The binder covered a largely helical surface of the very short patch repair endonuclease from an Opitutae bacterium, where leucines and a loop phenylalanine lay among polar and charged side chains. All structures and binding effects described here were computed, and none was measured in a laboratory.

Target sequence: MSPKARSRHMAKIRSRDTKPELAVRRALRLLGFKFRSGNTTVARLPGRPDFVLSDRATVLFVHGCFWHRHMNCAANRTPKTNIAFWRKKFAGNIARDRKATRELRRLGWRVLTLWECQTGSQNHLLQLLDRKLAAT

Starting nanobody: EVQLVESGGGVVQPGGSLRLSCAASGSDSANSLRAWYRQAPGKQRELVALINKYGGTYSADSVKGRFTISRVNAKDTVYLQMNSLRPEDTALYYCYMYILIGGRYYTYWGQGTLVTVSS

This is the structural model for those sequences.
């Protein structure tokens, strides 16, 4: 295996194991919620939600804090160069997020967002998901 | 109306053991998630352990290897076996359940049972 092939292989493994989406999937399974995930033909919803909980009419997005501008988050650092470029990039991301949310709500979906920074502690993530999904 | 009744709390020496019980009444609880939370004075309530309807479990890192959650569905009861108890385990322990009834999820809390670990 070449060094480049090995590096790509190791990156895949670490990405799967450490992705915020994997942490959320594990937590949903532990809590016993029924869901679908991934980019299958079943998940052709606006904005391509990370998880779909059909029995609760709920979709769940797991957003990176930098790209989706999580307010008051340390990971939401604004680049110091190319300010005009980054302002346009971030505005585009925010607009797409808002559009997807409006469309999903028109279709009757409850839209929930989890931020990447909220997925680091399994204990906190379990409590957070339980609060958002269990009662009402 | 579903009610959760905790028992088994008390005063114990460091290194000792206690077994908490939480019986659910007013509904068949087999199709539920059961959990134990605790709250020490001046601290936020924290999840200690949970067990889902399939028997899958989770325990907080602070209690892993020492506390074991289990359930006996025929008794609608969840247990927390607490071994090798430490002073920092001193807290009010709450039993928690959520359950799907008629297509809706409902949550319930017990009244709490006090565990004190001191010499």
């Amino acid at each position: 295996m070449s060094p480049k092939a090995r590096s790509r292989h190791m990156a895949k493994i670490r990405s799967r194991d450490t992705k915020p989406e994997l942490a959320v999937r594990r937590a949903l399974r532990l809590l016993g919620f029924k869901f679908r995930s991934g980019n299958t033909t079943v998940a052709r919803l606006p904005g391509r939600p990370d998880f779909v909980l059909s029995d609760r009419a709920t979709v769940l997005f797991v957003h990176g804090c930098f790209w989706h501008r999580h307010m008051n988050c340390a990971a939401n650092r604004t680049p110091k160069t190319n300010i005009a470029f980054w302002r346009k990039k971030f505005a585009g991301n925010i607009a797409r997020d808002r559009k997807a949310t409006r469309e999903l709500r028109r279709l009757g979906w409850r839209v929930l967002t989890l931020w990447e920074c909220q997925t680091g502690s399994q204990n906190h993530l379990l409590q957070l998901l339980d609060r958002k999904l269990a009662a009402t | 109306e579903v009610q959760l009744v905790e028992s088994g709390g008390g005063v114990v020496q460091p290194g000792g053991s206690l077994r908490l019980s939480c019986a659910a009444s007013g509904s068949d609880s087999a199709n539920s998630l059961r959990a134990w939370y605790r709250q020490a004075p001046g601290k936020q309530r924290e999840l200690v352990a949970l067990i889902n309807k399939y028997g899958g479990t989770y325990s907080a890192d602070s209690v892993k290897g020492r506390f074991t959650i289990s359930r006996v569905n025929a008794k609608d009861t969840v247990y927390l076996q607490m071994n090798s108890l430490r002073p920092e385990d001193t807290a009010l322990y709450y039993c928690y359940m959520y359950i799907l009834i008629g297509g809706r999820y409902y949550t319930y809390w017990g009244q709490g049972t006090l565990v004190t670990v001191s010499s």

Numbering runs sequentially along each chain, without an antibody scheme. The site comprised target residues Arg29 to Phe33, Arg56, and a stretch from Gln122 to the C-terminus. Each trial edited the nanobody and was compared with the baseline, the best design up to that point.

## Trial 1: Leu50Phe and Asn52Asp

In CDR2, Leu50 grazed target Leu30, Leu31 and Leu126, and Asn52 hydrogen-bonded to the backbone of target Leu30. With Leu50Phe and Asn52Asp, the nanobody was expected to be a much weaker binder. It could not be placed reliably on the target. The ring may have crowded the leucines, or aspartate may have failed to replace asparagine as a hydrogen-bond donor.

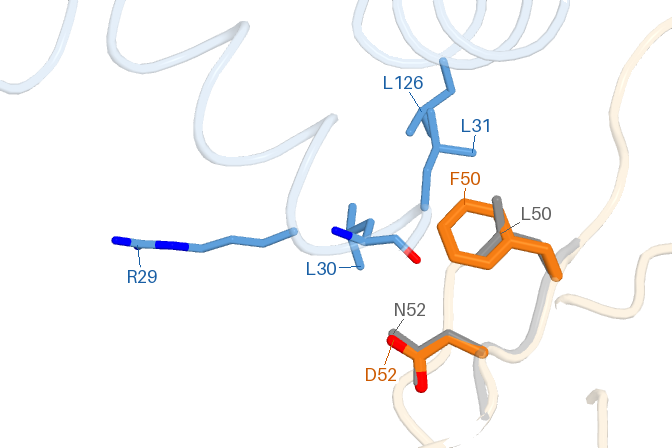
Leu50Phe and Asn52Asp overlaid on the baseline pose near target Leu30, Leu31 and Leu126, with old side chains gray, new ones orange and target residues blue. These views use one predicted model apiece and draw its polar contacts as dashes; a bond that most other predictions lack is treated as absent in the text.

## Trial 2: Asn52Tyr and Tyr105Phe

Asn52Tyr replaced the same backbone partner, while Tyr105Phe removed the hydroxyl from a CDR3 ring resting on target Phe33 and Arg56. A far weaker binder was expected, with no dependable pose. Bulk at position 52 was a plausible cause, but the edits were not separated.

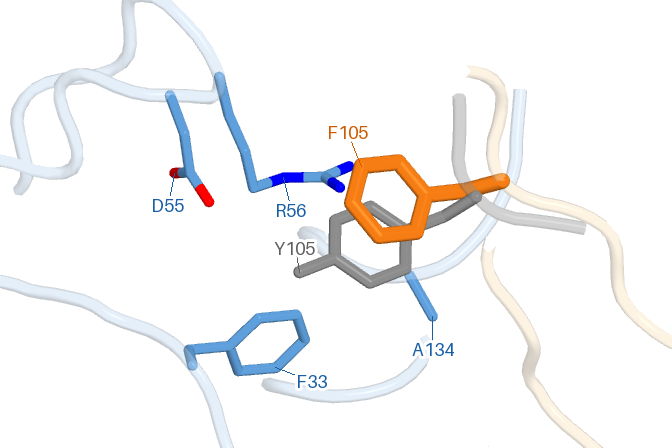
Tyr105Phe overlaid on the baseline pose near target Phe33 and Arg56.

## Trial 3: Tyr58Val and Tyr105Glu

Tyr58Val changed a CDR2 residue that lay against target Gln122, Asn123 and Leu126 and hydrogen-bonded to Asn123. Tyr105Glu accompanied it. The variant was expected to bind much more weakly, and its position was uncertain. Losing either aromatic ring could have been responsible.

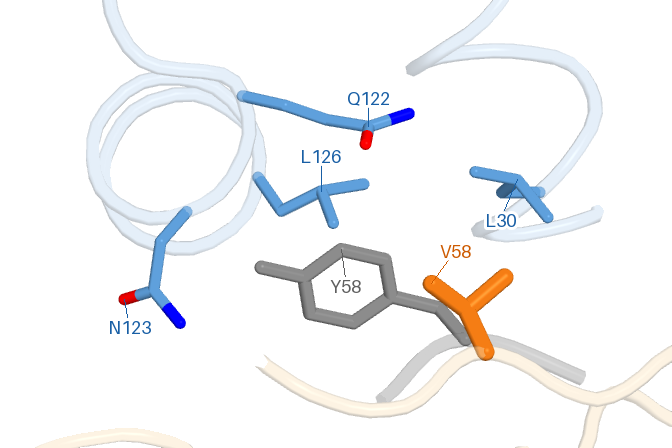
Tyr58Val overlaid on the baseline pose near target Gln122, Asn123 and Leu126.

## Trial 4: Tyr105Asp

Tyr105Asp alone replaced the ring touching target Phe33 and Arg56. This was expected to be a much weaker binder, without a credible pose. Although an acid can pair with arginine, the site probably needed a broad packing surface more than a charge.

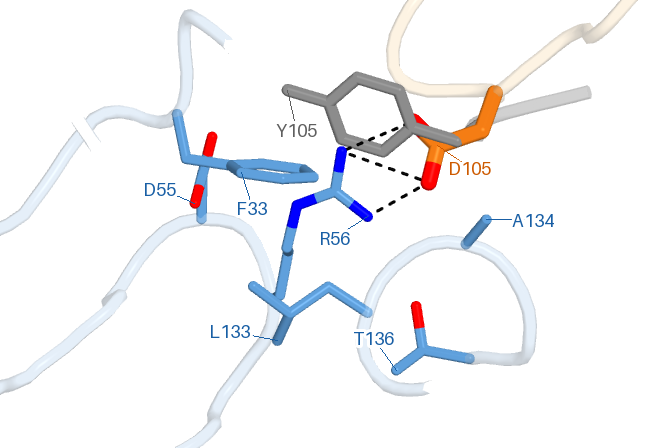
Tyr105Asp with target Phe33, Asp55 and Arg56.

## Trial 5: Leu33Ile

In CDR1, Leu33Ile altered the side chain packed against target Leu31. Predicted binding fell sharply, and no reliable placement emerged. Isoleucine is similarly hydrophobic but branches nearer the backbone, so shape probably mattered here.

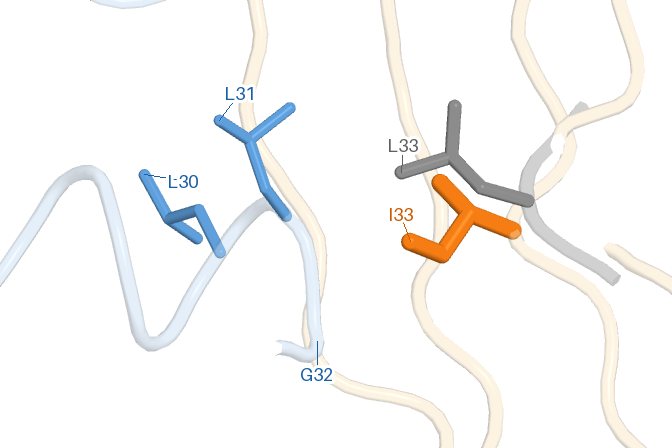
Leu33Ile with target Leu30, Leu31 and Gly32.

## Trial 6: Tyr98Asp

Tyr98 in CDR3 hydrogen-bonded to the backbone of target Leu31 and touched Leu31, Phe33 and Ala134. Tyr98Asp was expected to make a far weaker binder. The complex was poorly defined, perhaps because the edit put a negative charge beside nonpolar residues and near target Asp130.

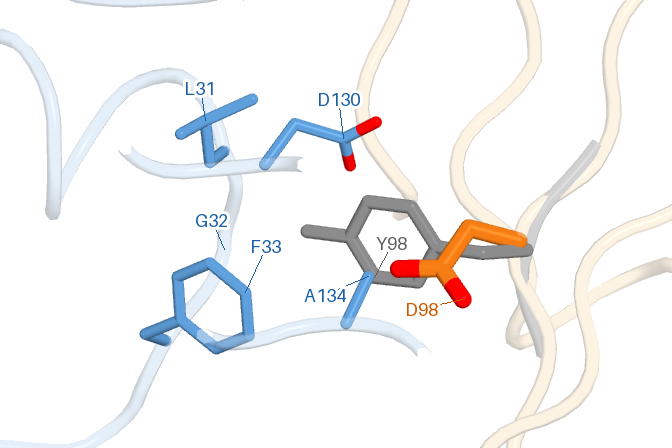
Tyr98Asp overlaid on the baseline pose near target Leu31, Phe33 and Asp130.

## Trial 7: Tyr58His

Tyr58His changed the ring lying on target Gln122, Asn123 and Leu126. The result was expected to be a stronger binder and became the baseline. Histidine kept those contacts, including the Asn123 hydrogen bond, and added packing on target Leu30. Framework Leu47 gained packing on target Asn123 and a backbone hydrogen bond to Gln127, while binder Thr107 lost its packing on target Ala135. The smaller polar ring may have let the nanobody sit closer to the helix.

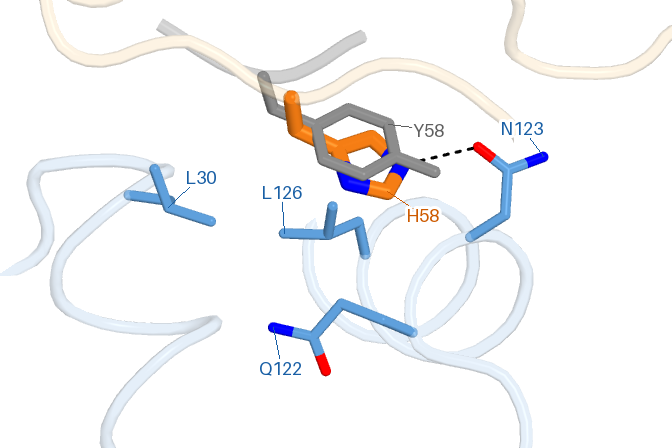
Tyr58His with target Leu30, Gln122, Asn123 and Leu126.

## Trial 8: Leu33Met

Leu33Met put a flexible chain in place of the leucine contacting target Leu31. A weaker binder was expected, so the baseline stood. Methionine only brushed target Leu30, Leu31 and Asp130, although binder Tyr105 gained a hydrogen bond to target Asp55 and Thr107 packed on target Ala134. As with isoleucine, hydrophobicity seemed insufficient without leucine's shape.

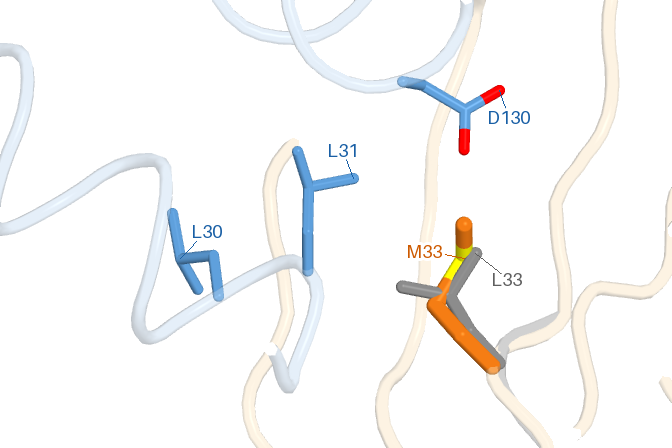
Leu33Met with target Leu30, Leu31 and Asp130.

## Trial 9: Thr57Phe and Tyr96Ile

Thr57 in CDR2 scarcely reached target Leu30, whereas Tyr96 in CDR3 packed against and hydrogen-bonded to target Asp130. Together, Thr57Phe and Tyr96Ile were expected to give a weaker binder. Phe57 remained peripheral, and Ile96 made no lasting contact. Binder Tyr98 left target Leu31 to bond with Asp130, while Tyr105 took over the Leu31 backbone bond and stopped packing on target Arg56. Losing Tyr96 probably drove this rearrangement, though neither edit was tested alone.

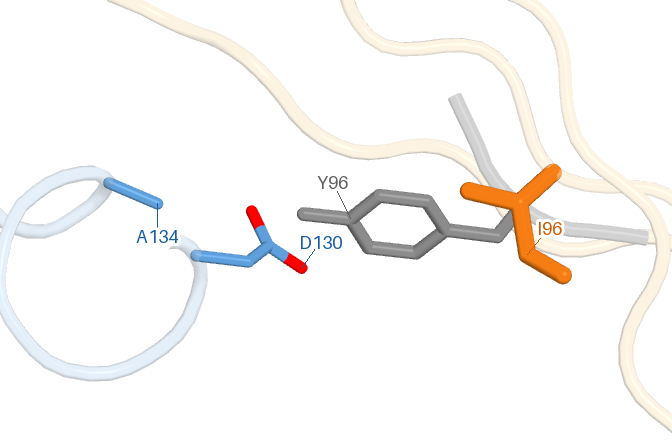
Tyr96Ile with target Asp130 and Ala134.

## Trial 10: Tyr96Ala and Tyr105Leu

Tyr96Ala removed the partner of target Asp130, and Tyr105Leu replaced the ring on target Phe33 and Arg56. The pair was expected to yield a much weaker binder. No trustworthy pose remained, and either edit could have disrupted the CDR3 contacts.

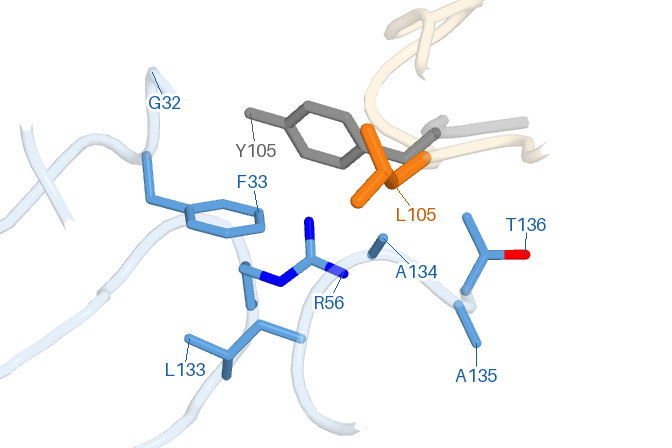
Tyr105Leu overlaid on the baseline pose near target Phe33, Arg56 and Ala134.

## Trial 11: Thr57Lys

Thr57Lys added a positive charge where threonine made only glancing contact with target Leu30. The variant was expected to bind about as well as the baseline and was not kept. Lysine was equally peripheral, which likely explained the tolerance.

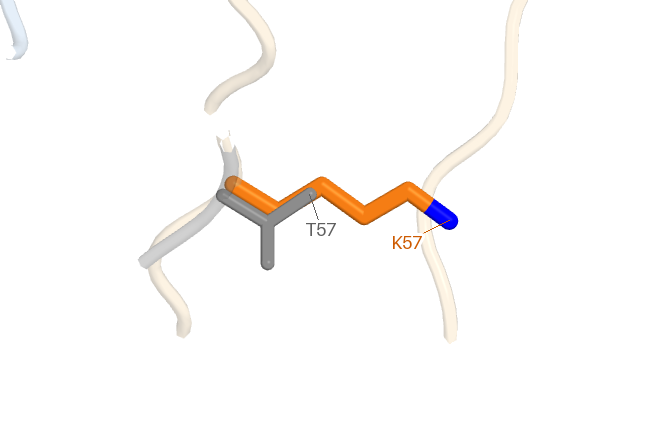
Thr57Lys, with no target residue close enough to be drawn.

## Trial 12: Tyr96Ala

Tyr96Ala now removed the packing and hydrogen bond to target Asp130 with no accompanying edit. Again a far weaker binder was expected, with no reliable pose. Alanine presumably left both a gap and an unsatisfied acid. This edit could account for trial 10, leaving the effect of Tyr105Leu unknown.

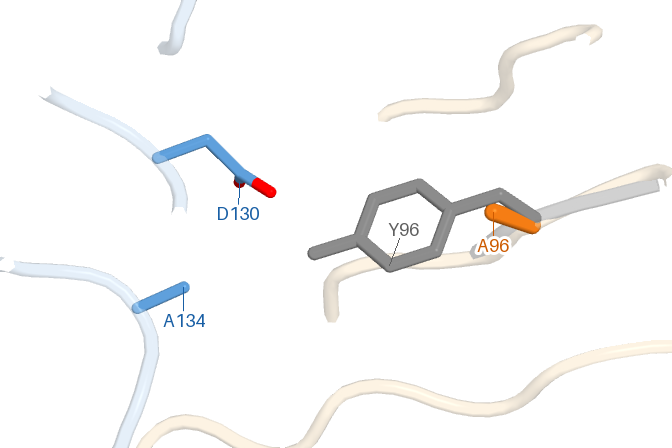
Tyr96Ala overlaid on the baseline pose near target Asp130 and Ala134.

## Trial 13: Gly56Met and Tyr98Leu

Gly56 in CDR2 hardly touched target Leu30. Tyr98 in this baseline bonded to the target Leu31 backbone and packed on Leu31 and Asp130. The nanobody carrying Gly56Met and Tyr98Leu was expected to be a stronger binder, and both edits were carried forward. Met56 packed on target Leu30, while Leu98 only skimmed Leu31, Phe33, Asp130 and Ala134. The added hydrophobic contact may have outweighed the lost bond, but the individual contributions were unresolved.

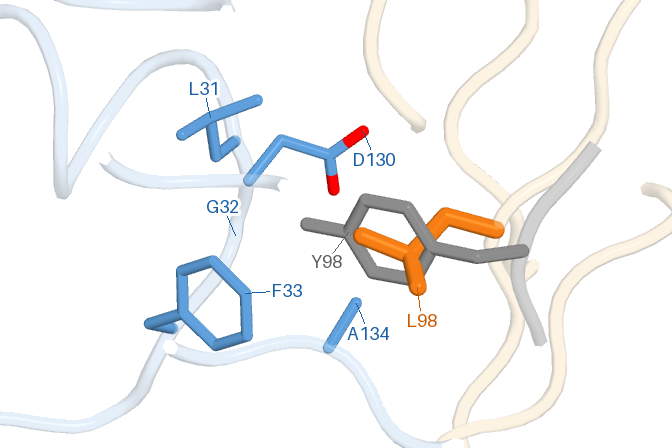
Tyr98Leu with target Leu31, Phe33, Asp130 and Ala134.

## Trial 14: Asn52Met and His58Asn

Asn52 now bonded to the backbone of both target Arg29 and Leu30, and His58 lay on target Gln122, Asn123 and Leu126, bonding to Asn123. Asn52Met with His58Asn was expected to make a much weaker binder, whose placement was uncertain. Methionine could not donate those backbone bonds and asparagine lacked the ring, so either might have been costly.

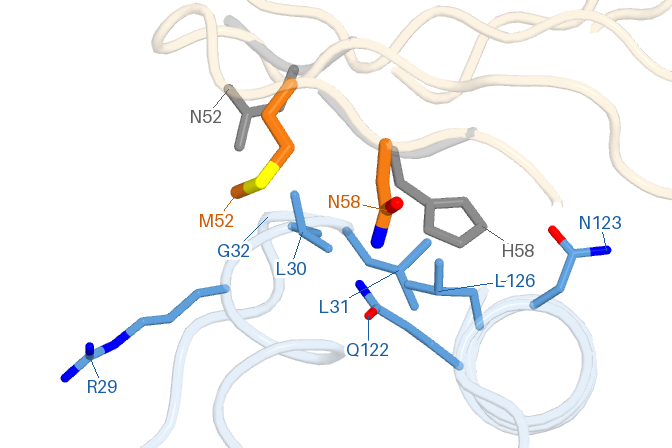
Asn52Met and His58Asn overlaid on the baseline pose near target Arg29, Leu30, Asn123 and Leu126.

## Trial 15: Thr57Lys and Leu98Arg

Thr57Lys returned beside target Leu30, paired with Leu98Arg at the position loosely touching target Leu31, Phe33, Asp130 and Ala134. A stronger binder was expected, and it became the baseline. Arg98 formed a salt bridge with target Asp130, restored the Leu31 backbone bond and packed on Phe33. Binder Met56, His58 and Tyr105 gained packing on target Arg29, Leu30 and Ala134, respectively, while Tyr96 lost its packing on Asp130. Lys57 stayed peripheral and had been neutral on an earlier baseline, so arginine probably supplied the gain.

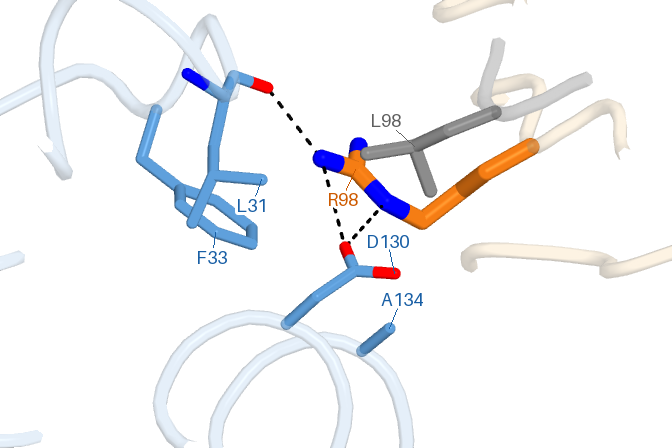
Leu98Arg with target Leu31, Phe33 and Asp130.

## Trial 16: Met56Tyr and Thr107Arg

Met56Tyr replaced the chain lying on target Arg29 and Leu30, and Thr107Arg changed a CDR3 residue with no persistent contact. Expected binding was essentially unchanged, and neither edit was kept. Tyr56 just grazed target Leu30, while Arg107 brushed Asp130, Arg131, Ala134 and Ala135. Small effects may have cancelled, or both positions may have been tolerant.

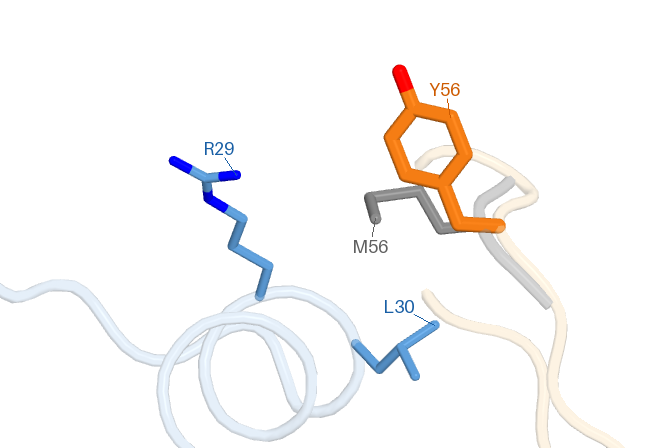
Met56Tyr with target Arg29 and Leu30.

## Trial 17: Tyr96Phe

Tyr96Phe removed only the hydroxyl that bonded to target Asp130. It was expected to be a weaker binder and was set aside. Phe96 hardly contacted Asp130, and binder Arg98 lost its Leu31 backbone bond and Phe33 packing. The hydroxyl apparently helped organize neighboring contacts as well as making its own.

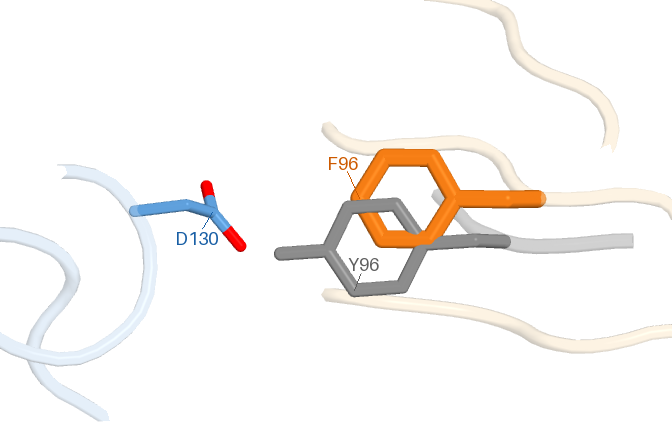
Tyr96Phe with target Asp130.

## The resulting design

The best design came from trial 15 and differed from the start by Gly56Met, Thr57Lys, Tyr58His and Tyr98Arg. It was expected to be a much stronger binder than the starting nanobody, with a confidently modelled interface.

Final nanobody: EVQLVESGGGVVQPGGSLRLSCAASGSDSANSLRAWYRQAPGKQRELVALINKYGMKHSADSVKGRFTISRVNAKDTVYLQMNSLRPEDTALYYCYMRILIGGRYYTYWGQGTLVTVSS

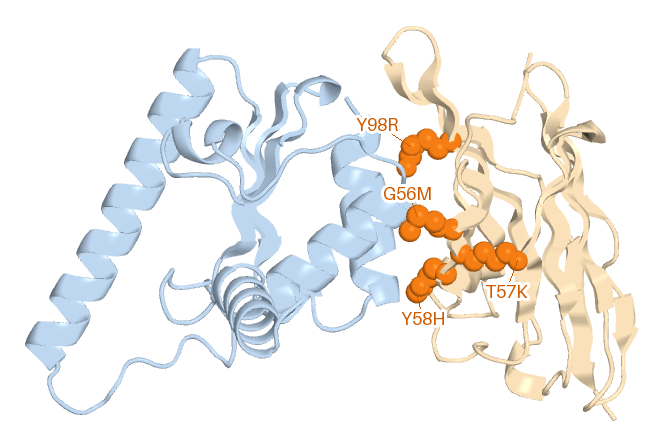
The final complex, with the target pale blue, the binder pale orange and side chains differing from the start as orange spheres.

## What the predictions favored

The predictions favored hydrophobic cover for target Leu30, Leu31 and Leu126, with leucine specifically at binder position 33. Leu50 and Met56 added packing, although position 56 appeared less demanding. Binder Asn52 bonded to the target backbone at Arg29 and Leu30; every replacement fared poorly, but always alongside another edit.

Along the target helix, the predictions preferred histidine to tyrosine at binder position 58, facing Asn123, with framework Tyr37 and Leu47 contacting Gln127. Target Asp130 was best served by a hydroxyl from Tyr96 and a positive charge from Arg98. Binder Tyr105 covered target Phe33, Arg56 and Ala134, and the backbone of binder Gly103 bonded to that arginine. Positions 57 and 107 seemed to offer more freedom.

The predictions argued against aspartate at binder positions 98 or 105, isoleucine or methionine at 33, and removing the hydroxyl or ring of Tyr96.